Researcher: The target is a DUF1828 domain-containing protein from an unclassified member of the Spirulinaceae, and the chain shown may be only one domain of it. The binder is a nanobody. Both chains are numbered sequentially as shown.

Target sequence: MKRAELEALGRSLRRINPSLLRKPADVSTRIWYQGGEPYFDVFVDLKAGEIDWFQVTLRGRFLCWRRDGTGWQTGTTNELQTEVQVLYPASKTVTLDDTLDGQFVHCVQSLLATRADDPLLGRLAAFCTQAYLQVS

Starting nanobody: EVQLVESGGGLVQAGGSLRLSCVASGITVRINLLAWYRQPPGNERDWVATIFGDSLNYADSVKGRFTVSRDNAKNTLYLQMNSLEPEDTATYYCWDAYNDIWGQGTLVTVSS

Predicted structure:
């Protein structure tokens, strides 16, 4: 993916009003950034100011991380085939990759890094570095 | 412990230049996403610039006047500020995105 496309994707992210968002009861804050094209979303759950979970979906692919020991996952969303996503994008059904898709991780990290003017998106970009270190 | 220590702030006349330093310990400036922010008196912190690998990004208000660089041997991040204006008066902070750690800040005052 070209640098200009990564910058355009990053610029398209807008933070959505939290009152429009349903979140799990055990999360202190859920934040949604909606992208400028269909099926492009970033979700982040914060628990006491720390990242507890986040997910990026883009063009039928997803990347997520969860603090509960699950760690990093990549895969394919079913959002092109189901009506559930129209009502609640964070509820997407996914099919996991057998191994982490390093190219997609790099793509997501690169687009998020163009938005370090938003501290949370910058933190997510930096956090993606852990995915590469996890493979030890 | 991760620590960031800013220095190089001071009083300068409009049109002048300053170079700020951020010395890091507990992290490596070569690979981390690091940023400069500034907080004008009585206002919120504003993003100034970011360095991450070979990627550099600047706020529109400082483009062409400010330059971020690093010295990996000294584990230090720099902000070169040229053509300073009174609106650049602020406390400047270094930020490490991975650990969400801020330095104590260094005050820059630009007089007209």
């Amino acid at each position: 993916m070209k640098r200009a496309e990564l910058e355009a994707l990053g610029r398209s992210l807008r933070r959505i009003n939290p009152s429009l968002l349903r979140k799990p009861a055990d999360v202190s804050t859920r934040i949604w950034y909606q992208g400028g094209e269909p099926y492009f979303d970033v979700f982040v759950d914060l628990k006491a100011g720390e990242i507890d979970w986040f997910q990026v979906t883009l063009r039928g692919r997803f990347l997520c991380w969860r603090r509960d020991g699950t760690g990093w996952q990549t895969g394919t969303t079913n959002e092109l085939q189901t009506e559930v996503q129209v009502l609640y994008p964070a509820s997407k059904t996914v099919t996991l990759d057998d191994t982490l898709d390093g190219q997609f991780v790099h793509c997501v990290q690169s687009l998020l890094a163009t938005r370090a003017d938003d501290p949370l998106l910058g933190r997510l970009a930096a956090f993606c570095t852990q995915a590469y270190l996890q493979v030890s | 412990e991760v620590q960031l220590v800013e220095s190089g702030g001071g009083l300068v006349q409009a049109g002048g230049s300053l170079r700020l330093s951020c010395v890091a310990s507990g992290i490596t400036v070569r690979i981390n996403l690091l940023a400069w922010y500034r907080q004008p008196p009585g206002n919120e912190r504003d993003w100034v610039a970011t360095i991450f690998g070979d990627s550099l990004n600047y706020a529109d208000s400082v483009k062409g006047r400010f330059t971020v660089s690093r010295d990996n041997a000294k584990n230090t991040l720099y902000l070169q500020m040229n053509s300073l204006e009174p609106e650049d008066t602020a406390t400047y902070y270094c930020w490490d995105a991975y650990n969400d750690i801020w330095g104590q800040g260094t005050l820059v005052t630009v007089s007209s």

Modeller: All the structures and binding outcomes we discuss are computed; none has been measured.

Researcher: Would you expect asparagine 57 to histidine, in CDR2, to help this binder engage the target?

Modeller: Yes, the predictions say it should help, and by a large margin, so His57 is carried forward. The starting design has no reliable modelled placement on the target, so Asn57 offers no contacts to compare. With the swap, a placement emerges in which His57 rests against the target's Thr114. Histidine's larger, aromatic side chain probably offers more surface here than asparagine's.

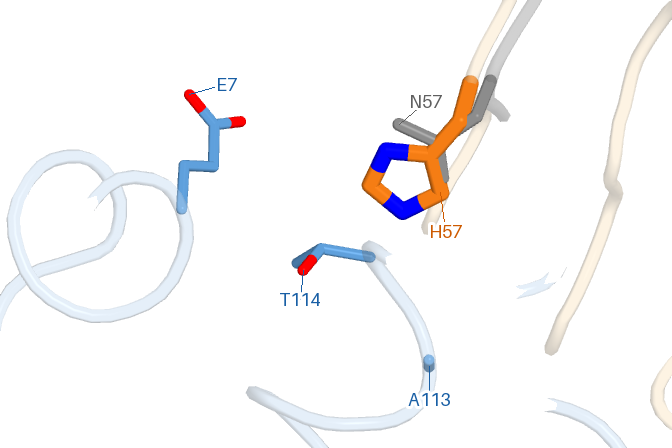
Close-up of asparagine 57 to histidine, with the old side chain in gray, the new one in orange, and the target's Glu7, Ala113 and Thr114 in blue. These views use one predicted model apiece and draw its polar contacts as dashes; some don't hold up in repeat predictions, and the text doesn't count them.

Researcher: Next, still in CDR2, what happens to binding if we go with threonine 50 to tryptophan?

Modeller: It gets much weaker, according to the model, and the incumbent stays. Thr50 sits against the target's Ala116, in a loop. With Trp50 the model no longer settles on a placement, so there are no new contacts to read. The likely problem is size: tryptophan is far bulkier than threonine, in a spot that a small side chain already fills.

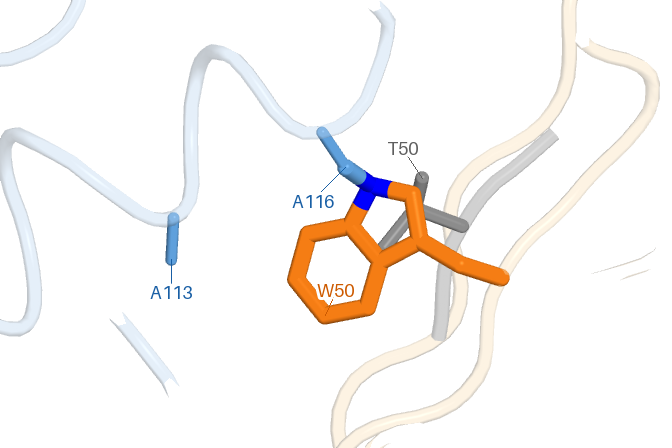
Close-up of threonine 50 to tryptophan, with the target's Ala113 and Ala116.

Researcher: Predict the consequence of a double swap in CDR2 for target engagement: phenylalanine 52 to valine together with leucine 56 to threonine.

Modeller: Probably stronger engagement, by a clear margin, and both changes are carried forward. Phe52 lies against the target's Gln109 and Ala113; Val52 makes only marginal contact there and with Thr129. Leu56 has a slight contact with the target's Arg3, whereas Thr56 hydrogen-bonds to it through its own backbone. Elsewhere, the binder's Leu33 trades Ala113 for Ala125 and Ala126, and Ile31 gains Leu133. Against that, Tyr98 loses a hydrogen bond to Gln130, and Asp100 loses its salt bridge with Arg123. Perhaps the smaller Val52 lets the neighbors settle better, but the pair can't be separated.

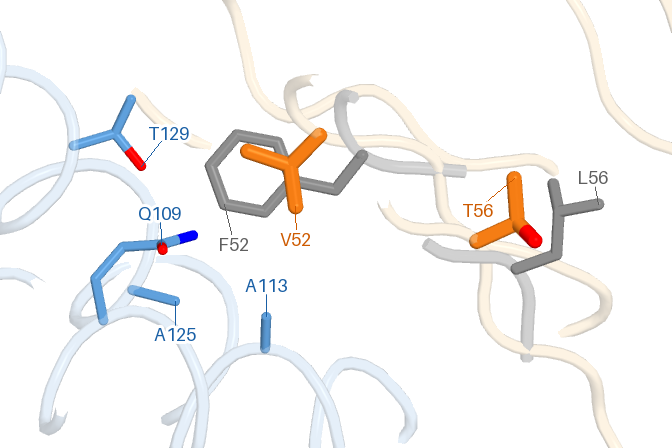
Close-up of phenylalanine 52 to valine and leucine 56 to threonine, with the target's Gln109, Ala113, Ala125 and Thr129.

Researcher: Moving to CDR3, tell me whether the variant with tyrosine 98 to arginine and aspartate 100 to tryptophan gains or loses affinity for the target.

Modeller: It loses affinity, and heavily, in the prediction; the incumbent stands. Tyr98 lies along the target's Ala126, Phe127 and Gln130, and its backbone hydrogen-bonds to Arg123. Asp100 also sits against Arg123. With both swaps the placement is lost. Together they remove a negative charge and add a positive one near the target's Arg123, which plausibly hurts, but this step can't say which swap matters more.

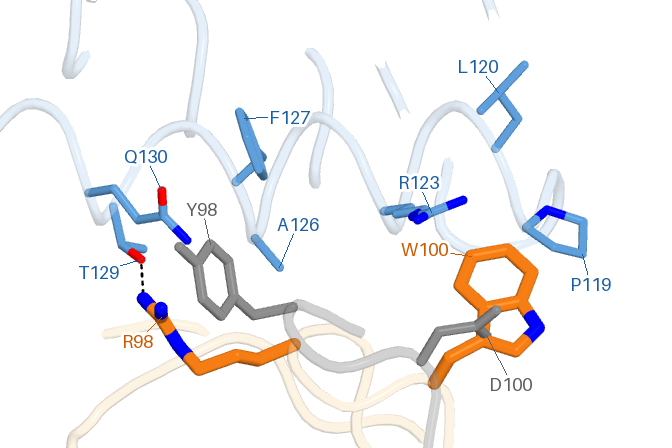
Close-up of tyrosine 98 to arginine and aspartate 100 to tryptophan, with the target's Pro119, Leu120, Arg123, Ala126, Phe127, Thr129 and Gln130.

Researcher: Is the variant with isoleucine 31 to phenylalanine, in CDR1, and aspartate 100 to alanine, in CDR3, worth synthesizing if my goal is tighter binding?

Modeller: No, it probably binds worse, though without the collapse of the previous step. The incumbent is kept. Residue 31 touches the target's Leu133 before and after, and residue 100 touches Arg123 before and after. These contacts don't explain the drop. Losing aspartate's negative charge beside an arginine may contribute, but the two swaps came together.

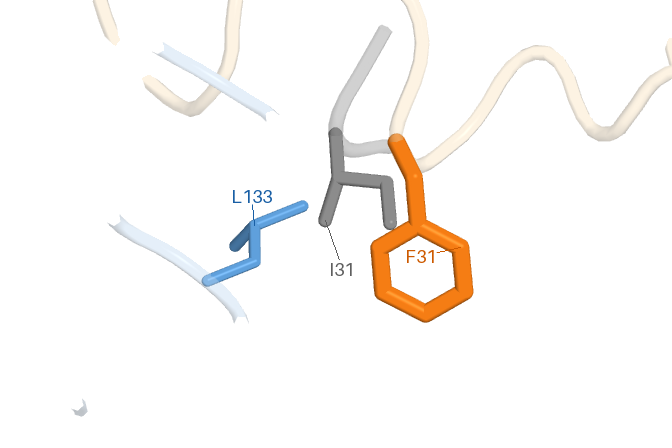
Close-up of isoleucine 31 to phenylalanine, with the target's Leu133.

Researcher: Would you expect threonine 56 to leucine plus histidine 57 to phenylalanine, both in CDR2, to help this binder engage the target?

Modeller: No, the pair should hinder engagement, by a clear but not extreme margin, so neither is adopted. Leu56 keeps the backbone hydrogen bond to the target's Arg3. Phe57 keeps His57's contacts with Ala113 and Thr114 and even adds Arg3. The contacts alone would not suggest a loss. One possibility is that two greasier side chains suit the surroundings of a charged arginine poorly, but neither swap can be blamed individually.

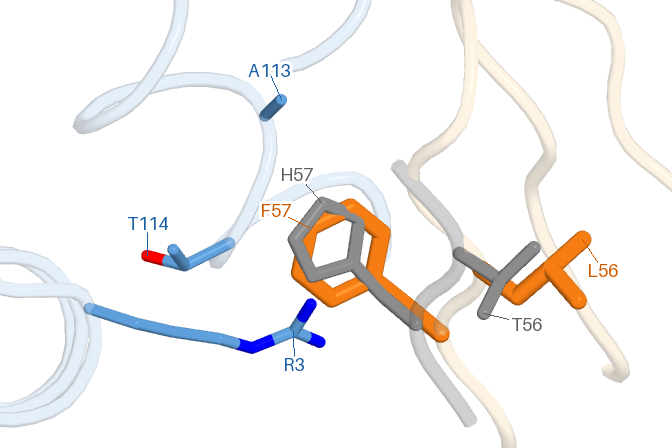
Close-up of threonine 56 to leucine and histidine 57 to phenylalanine, with the target's Arg3, Ala113 and Thr114.

Researcher: What happens to binding if we go with tyrosine 98 to arginine by itself?

Modeller: It gets much weaker in the model, and the incumbent is unchanged. Tyr98's contacts with the target's Ala126, Phe127 and Gln130 give way to no dependable placement at all. So arginine here is enough for a large predicted loss, without any change at residue 100. A likely reason is that a charged side chain replaces an aromatic one, close to the target's own positively charged Arg123.

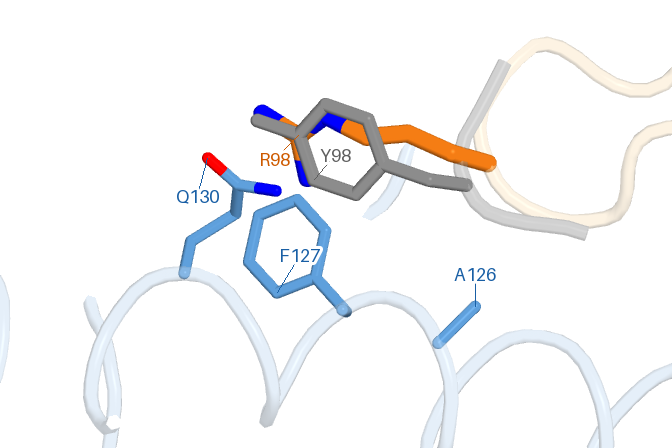
Close-up of tyrosine 98 to arginine, with the target's Ala126, Phe127 and Gln130.

Researcher: Predict the consequence of leucine 33 to valine, in CDR1, for target engagement.

Modeller: Probably much weaker engagement, so Leu33 stays. It nestles against the target's Ala125 and Ala126, and with Val33 the modelled placement disappears. Valine is also hydrophobic, so greasiness alone evidently isn't enough. It is shorter than leucine, and probably fills the space against those alanines less well.

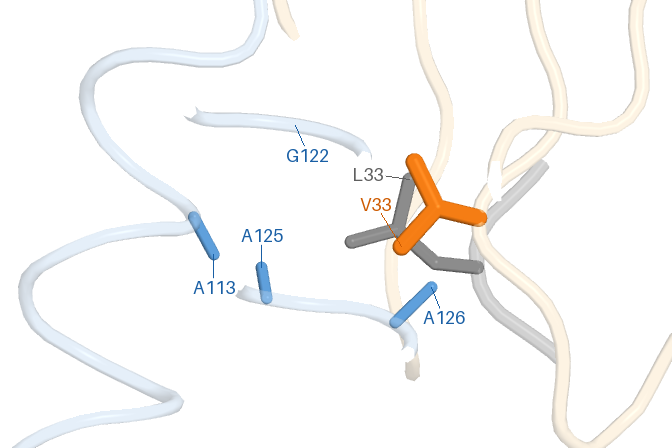
Close-up of leucine 33 to valine, with the target's Ala113, Gly122, Ala125 and Ala126.

Researcher: Back in CDR2, tell me whether the threonine 50 to glutamate variant gains or loses affinity for the target.

Modeller: It loses affinity, again by a large predicted margin, and the incumbent holds. Thr50's contact with the target's Ala116 is replaced by no settled placement. Glutamate, like the tryptophan tried earlier, is larger than threonine, and it also brings a charge that a small alanine cannot balance. Either feature could account for the loss.

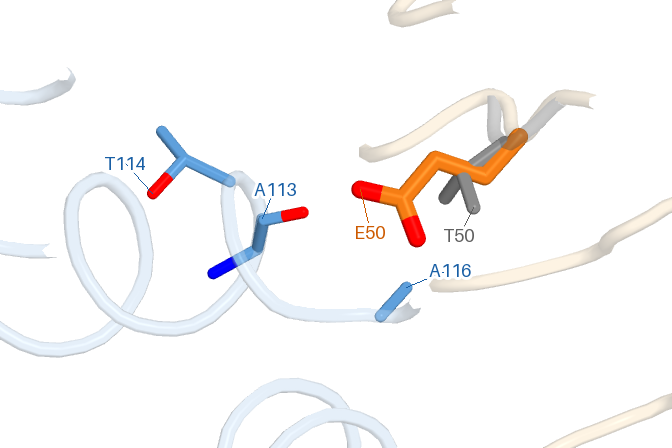
Close-up of threonine 50 to glutamate, laid onto the earlier design's pose, with the target's Ala113, Thr114 and Ala116.

Researcher: Is the tryptophan 95 to serine variant, in CDR3, worth synthesizing if my goal is tighter binding?

Modeller: No, it is expected to bind far worse, and Trp95 remains. That tryptophan covers the target's Pro119, Gly122 and Arg123. With Ser95 the model finds no trustworthy placement. Serine is small and polar, so it presumably cannot replace the broad aromatic surface that spans those three residues.

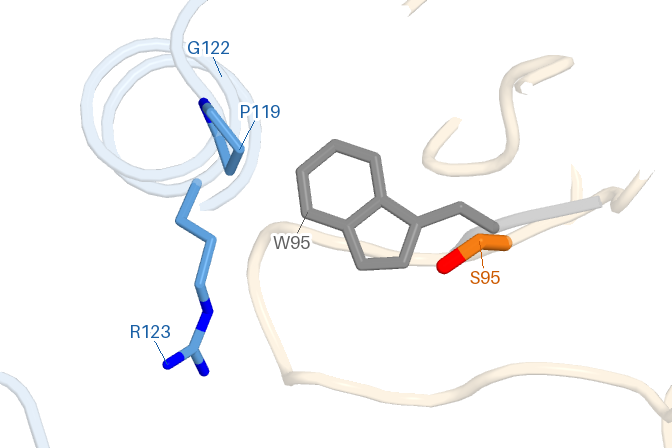
Close-up of tryptophan 95 to serine, laid onto the earlier design's pose, with the target's Pro119, Gly122 and Arg123.

Researcher: Would you expect tyrosine 98 to asparagine to help this binder engage the target?

Modeller: No, it should hinder engagement severely, by the model's reckoning. The incumbent keeps Tyr98, with its contacts to the target's Ala126, Phe127 and Gln130; the asparagine version has no dependable placement. Asparagine carries no charge, so charge can't be the whole story at this position. It is smaller and more polar than tyrosine, and probably leaves the hydrophobic part of the patch uncovered.

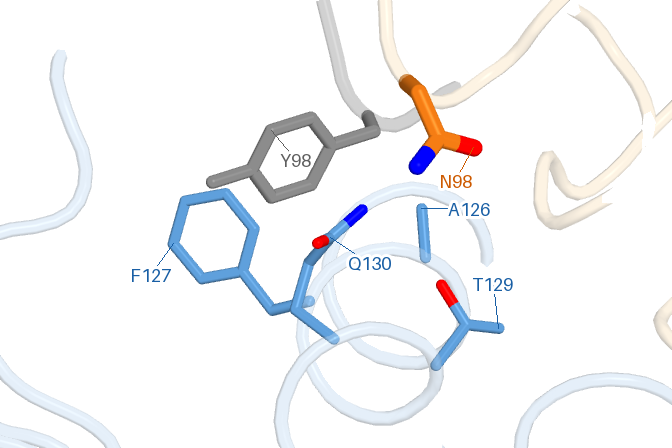
Close-up of tyrosine 98 to asparagine, with the target's Ala126, Phe127, Thr129 and Gln130.

Researcher: What happens to binding if we go with histidine 57 to asparagine, restoring the starting residue in the current background?

Modeller: Binding gets weaker, by a clear predicted margin, so His57 stays. The contacts look attractive on paper: Asn57's side chain hydrogen-bonds to the target's Arg3 and to the backbone of Ala113, and the binder's Ser55 also gains a hydrogen bond to Arg3. What goes is His57's packing against Ala113 and Thr114, along with Trp95's contact with Gly122. The packing may be worth more here than the added polar contacts.

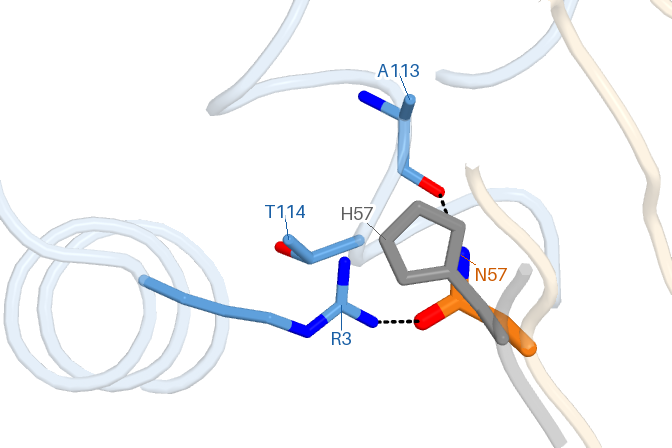
Close-up of histidine 57 to asparagine, with the target's Arg3, Ala113 and Thr114.

Researcher: Predict the consequence of tyrosine 98 to leucine for target engagement.

Modeller: Probably weaker engagement, though short of the collapse seen with arginine and asparagine. The incumbent stands. Leu98 keeps the backbone hydrogen bond to the target's Arg123 and still touches Ala126, Phe127 and Gln130, while Trp95 loses Gly122. A hydrophobic side chain seems to preserve the placement, but leucine lacks tyrosine's aromatic ring, which may be what costs it.

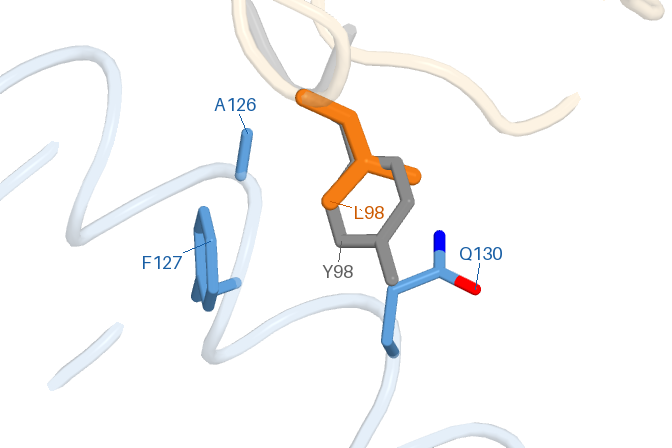
Close-up of tyrosine 98 to leucine, with the target's Ala126, Phe127 and Gln130.

Researcher: Tell me whether the leucine 33 to isoleucine variant gains or loses affinity for the target.

Modeller: It loses affinity, by a large margin in the prediction, and Leu33 is retained. Its contacts with the target's Ala125 and Ala126 are not replaced by any reliable placement. Isoleucine has as many carbons as leucine, so bulk alone can't explain this. Isoleucine and valine both branch right next to the backbone, and leucine does not, so side-chain shape is the likelier issue.

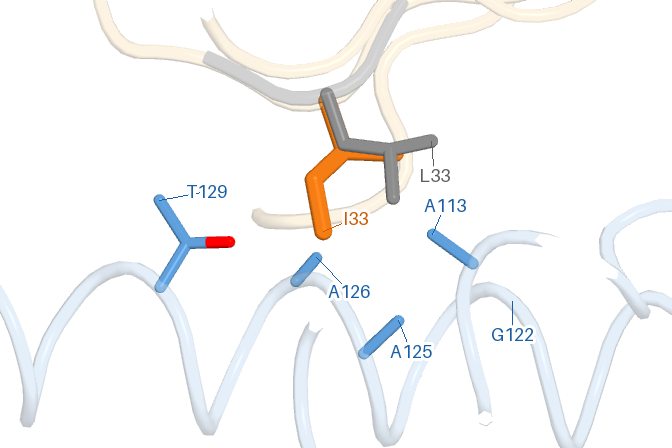
Close-up of leucine 33 to isoleucine, laid onto the earlier design's pose, with the target's Ala113, Gly122, Ala125, Ala126 and Thr129.

Researcher: Is the glycine 53 to leucine variant, in CDR2, worth synthesizing if my goal is tighter binding?

Modeller: Yes, likely worth it: the predicted gain is large, and Leu53 joins the incumbent. Gly53 has no lasting contact with the target. Leu53 reaches Thr129, Tyr132 and Leu133. Glycine has no side chain to offer, so the gain plausibly comes from new hydrophobic surface meeting the target's tyrosine and leucine.

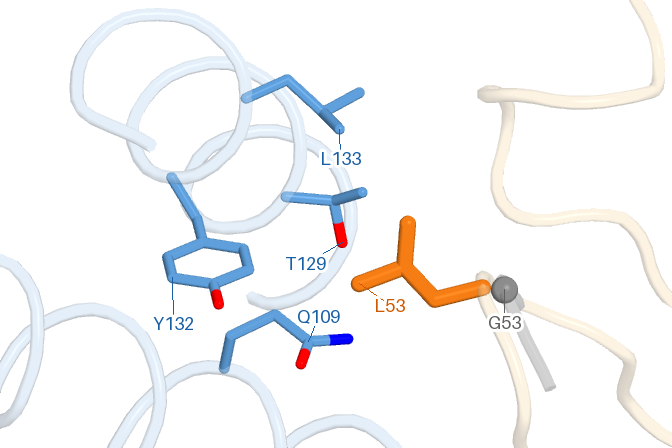
Close-up of glycine 53 to leucine, with the target's Gln109, Thr129, Tyr132 and Leu133.

Researcher: With Leu53 in place, would you expect aspartate 100 to tyrosine, in CDR3, to help this binder engage the target?

Modeller: No, it should hinder engagement, by a clear predicted margin, and Asp100 stays. Tyr100 still touches the target's Arg123, as Asp100 does, but Trp95 loses its own contact with that arginine. Aspartate's negative charge suits a positively charged neighbor, and tyrosine gives that up, which probably matters.

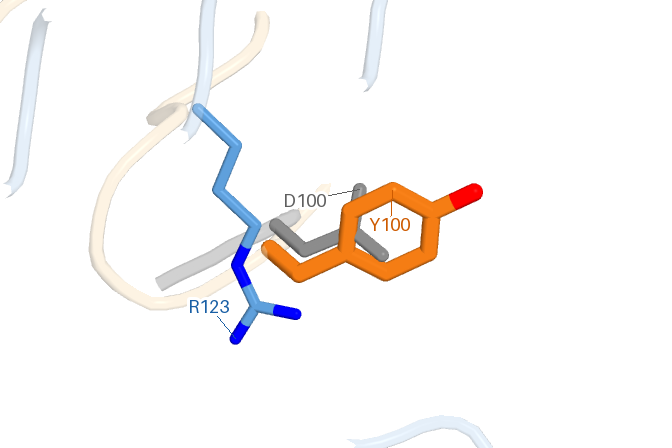
Close-up of aspartate 100 to tyrosine, with the target's Arg123.

Researcher: What happens to binding if we go with isoleucine 31 to serine, in CDR1, and valine 52 to phenylalanine, in CDR2?

Modeller: It gets much weaker in the model, and the incumbent is kept. Ile31 packs against the target's Leu133 and hydrogen-bonds to Gln130 through its backbone; Ser31 has no lasting contact. Phe52 swaps Val52's contact with Thr129 for Gln109 and Ala113. Leu33 shifts from Ala125 and Ala126 to Ala113, and Leu53 loses Thr129. Small, polar serine probably can't replace isoleucine's hydrophobic contact, but the two swaps can't be judged separately.

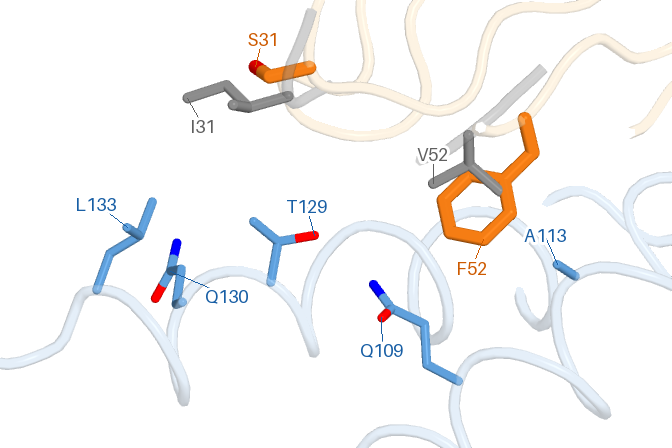
Close-up of isoleucine 31 to serine and valine 52 to phenylalanine, with the target's Gln109, Ala113, Thr129, Gln130 and Leu133.

Researcher: Which design stands as the overall best?

Modeller: The one carrying Val52, Leu53, Thr56 and His57, all in CDR2. It is predicted to be far better than the start, with a confident modelled interface.

Final design: EVQLVESGGGLVQAGGSLRLSCVASGITVRINLLAWYRQPPGNERDWVATIVLDSTHYADSVKGRFTVSRDNAKNTLYLQMNSLEPEDTATYYCWDAYNDIWGQGTLVTVSS

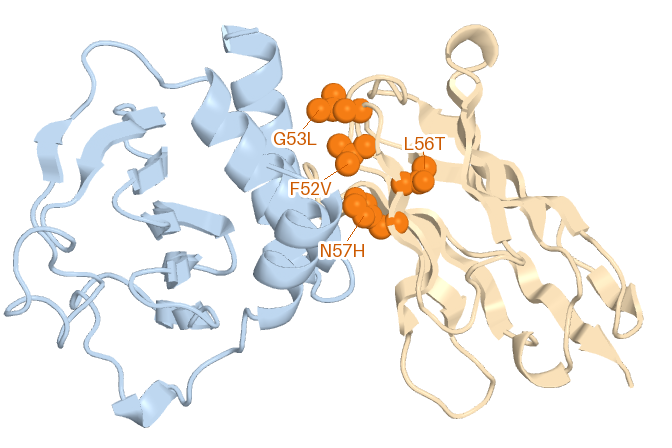
The whole final complex, with the target in pale blue, the binder in pale orange, and the side chains that differ from the start as orange spheres.

Researcher: So what does this target want from a binder?

Modeller: The predictions favor a mostly hydrophobic surface laid over the target's helices, with polar contacts at the edges. In CDR3, keep Trp95 over Pro119, Gly122 and Arg123, and an aromatic Tyr98 over Ala126, Phe127 and Gln130. Leucine at 98 is a weaker substitute, while arginine and asparagine fare far worse. In CDR1, residue 33 should be leucine specifically, since even valine and isoleucine lose the placement.

In CDR2, keep residue 50 small, as threonine is, and avoid bulk or charge there. Give residue 53 a hydrophobic side chain such as leucine to reach Thr129, Tyr132 and Leu133. Histidine at 57 is favored over asparagine in both backgrounds tried; phenylalanine was tested only alongside a change at 56. Val52 and Thr56 are favored as a pair, with their separate shares unknown.

Asp100 beside Arg123 is favored over tyrosine; alanine and tryptophan there came only with other swaps. Ile31 is worth keeping, though it too was never tested alone. Finally, don't judge a swap by its contacts alone: asparagine at 57 gained hydrogen bonds and was still predicted to bind worse.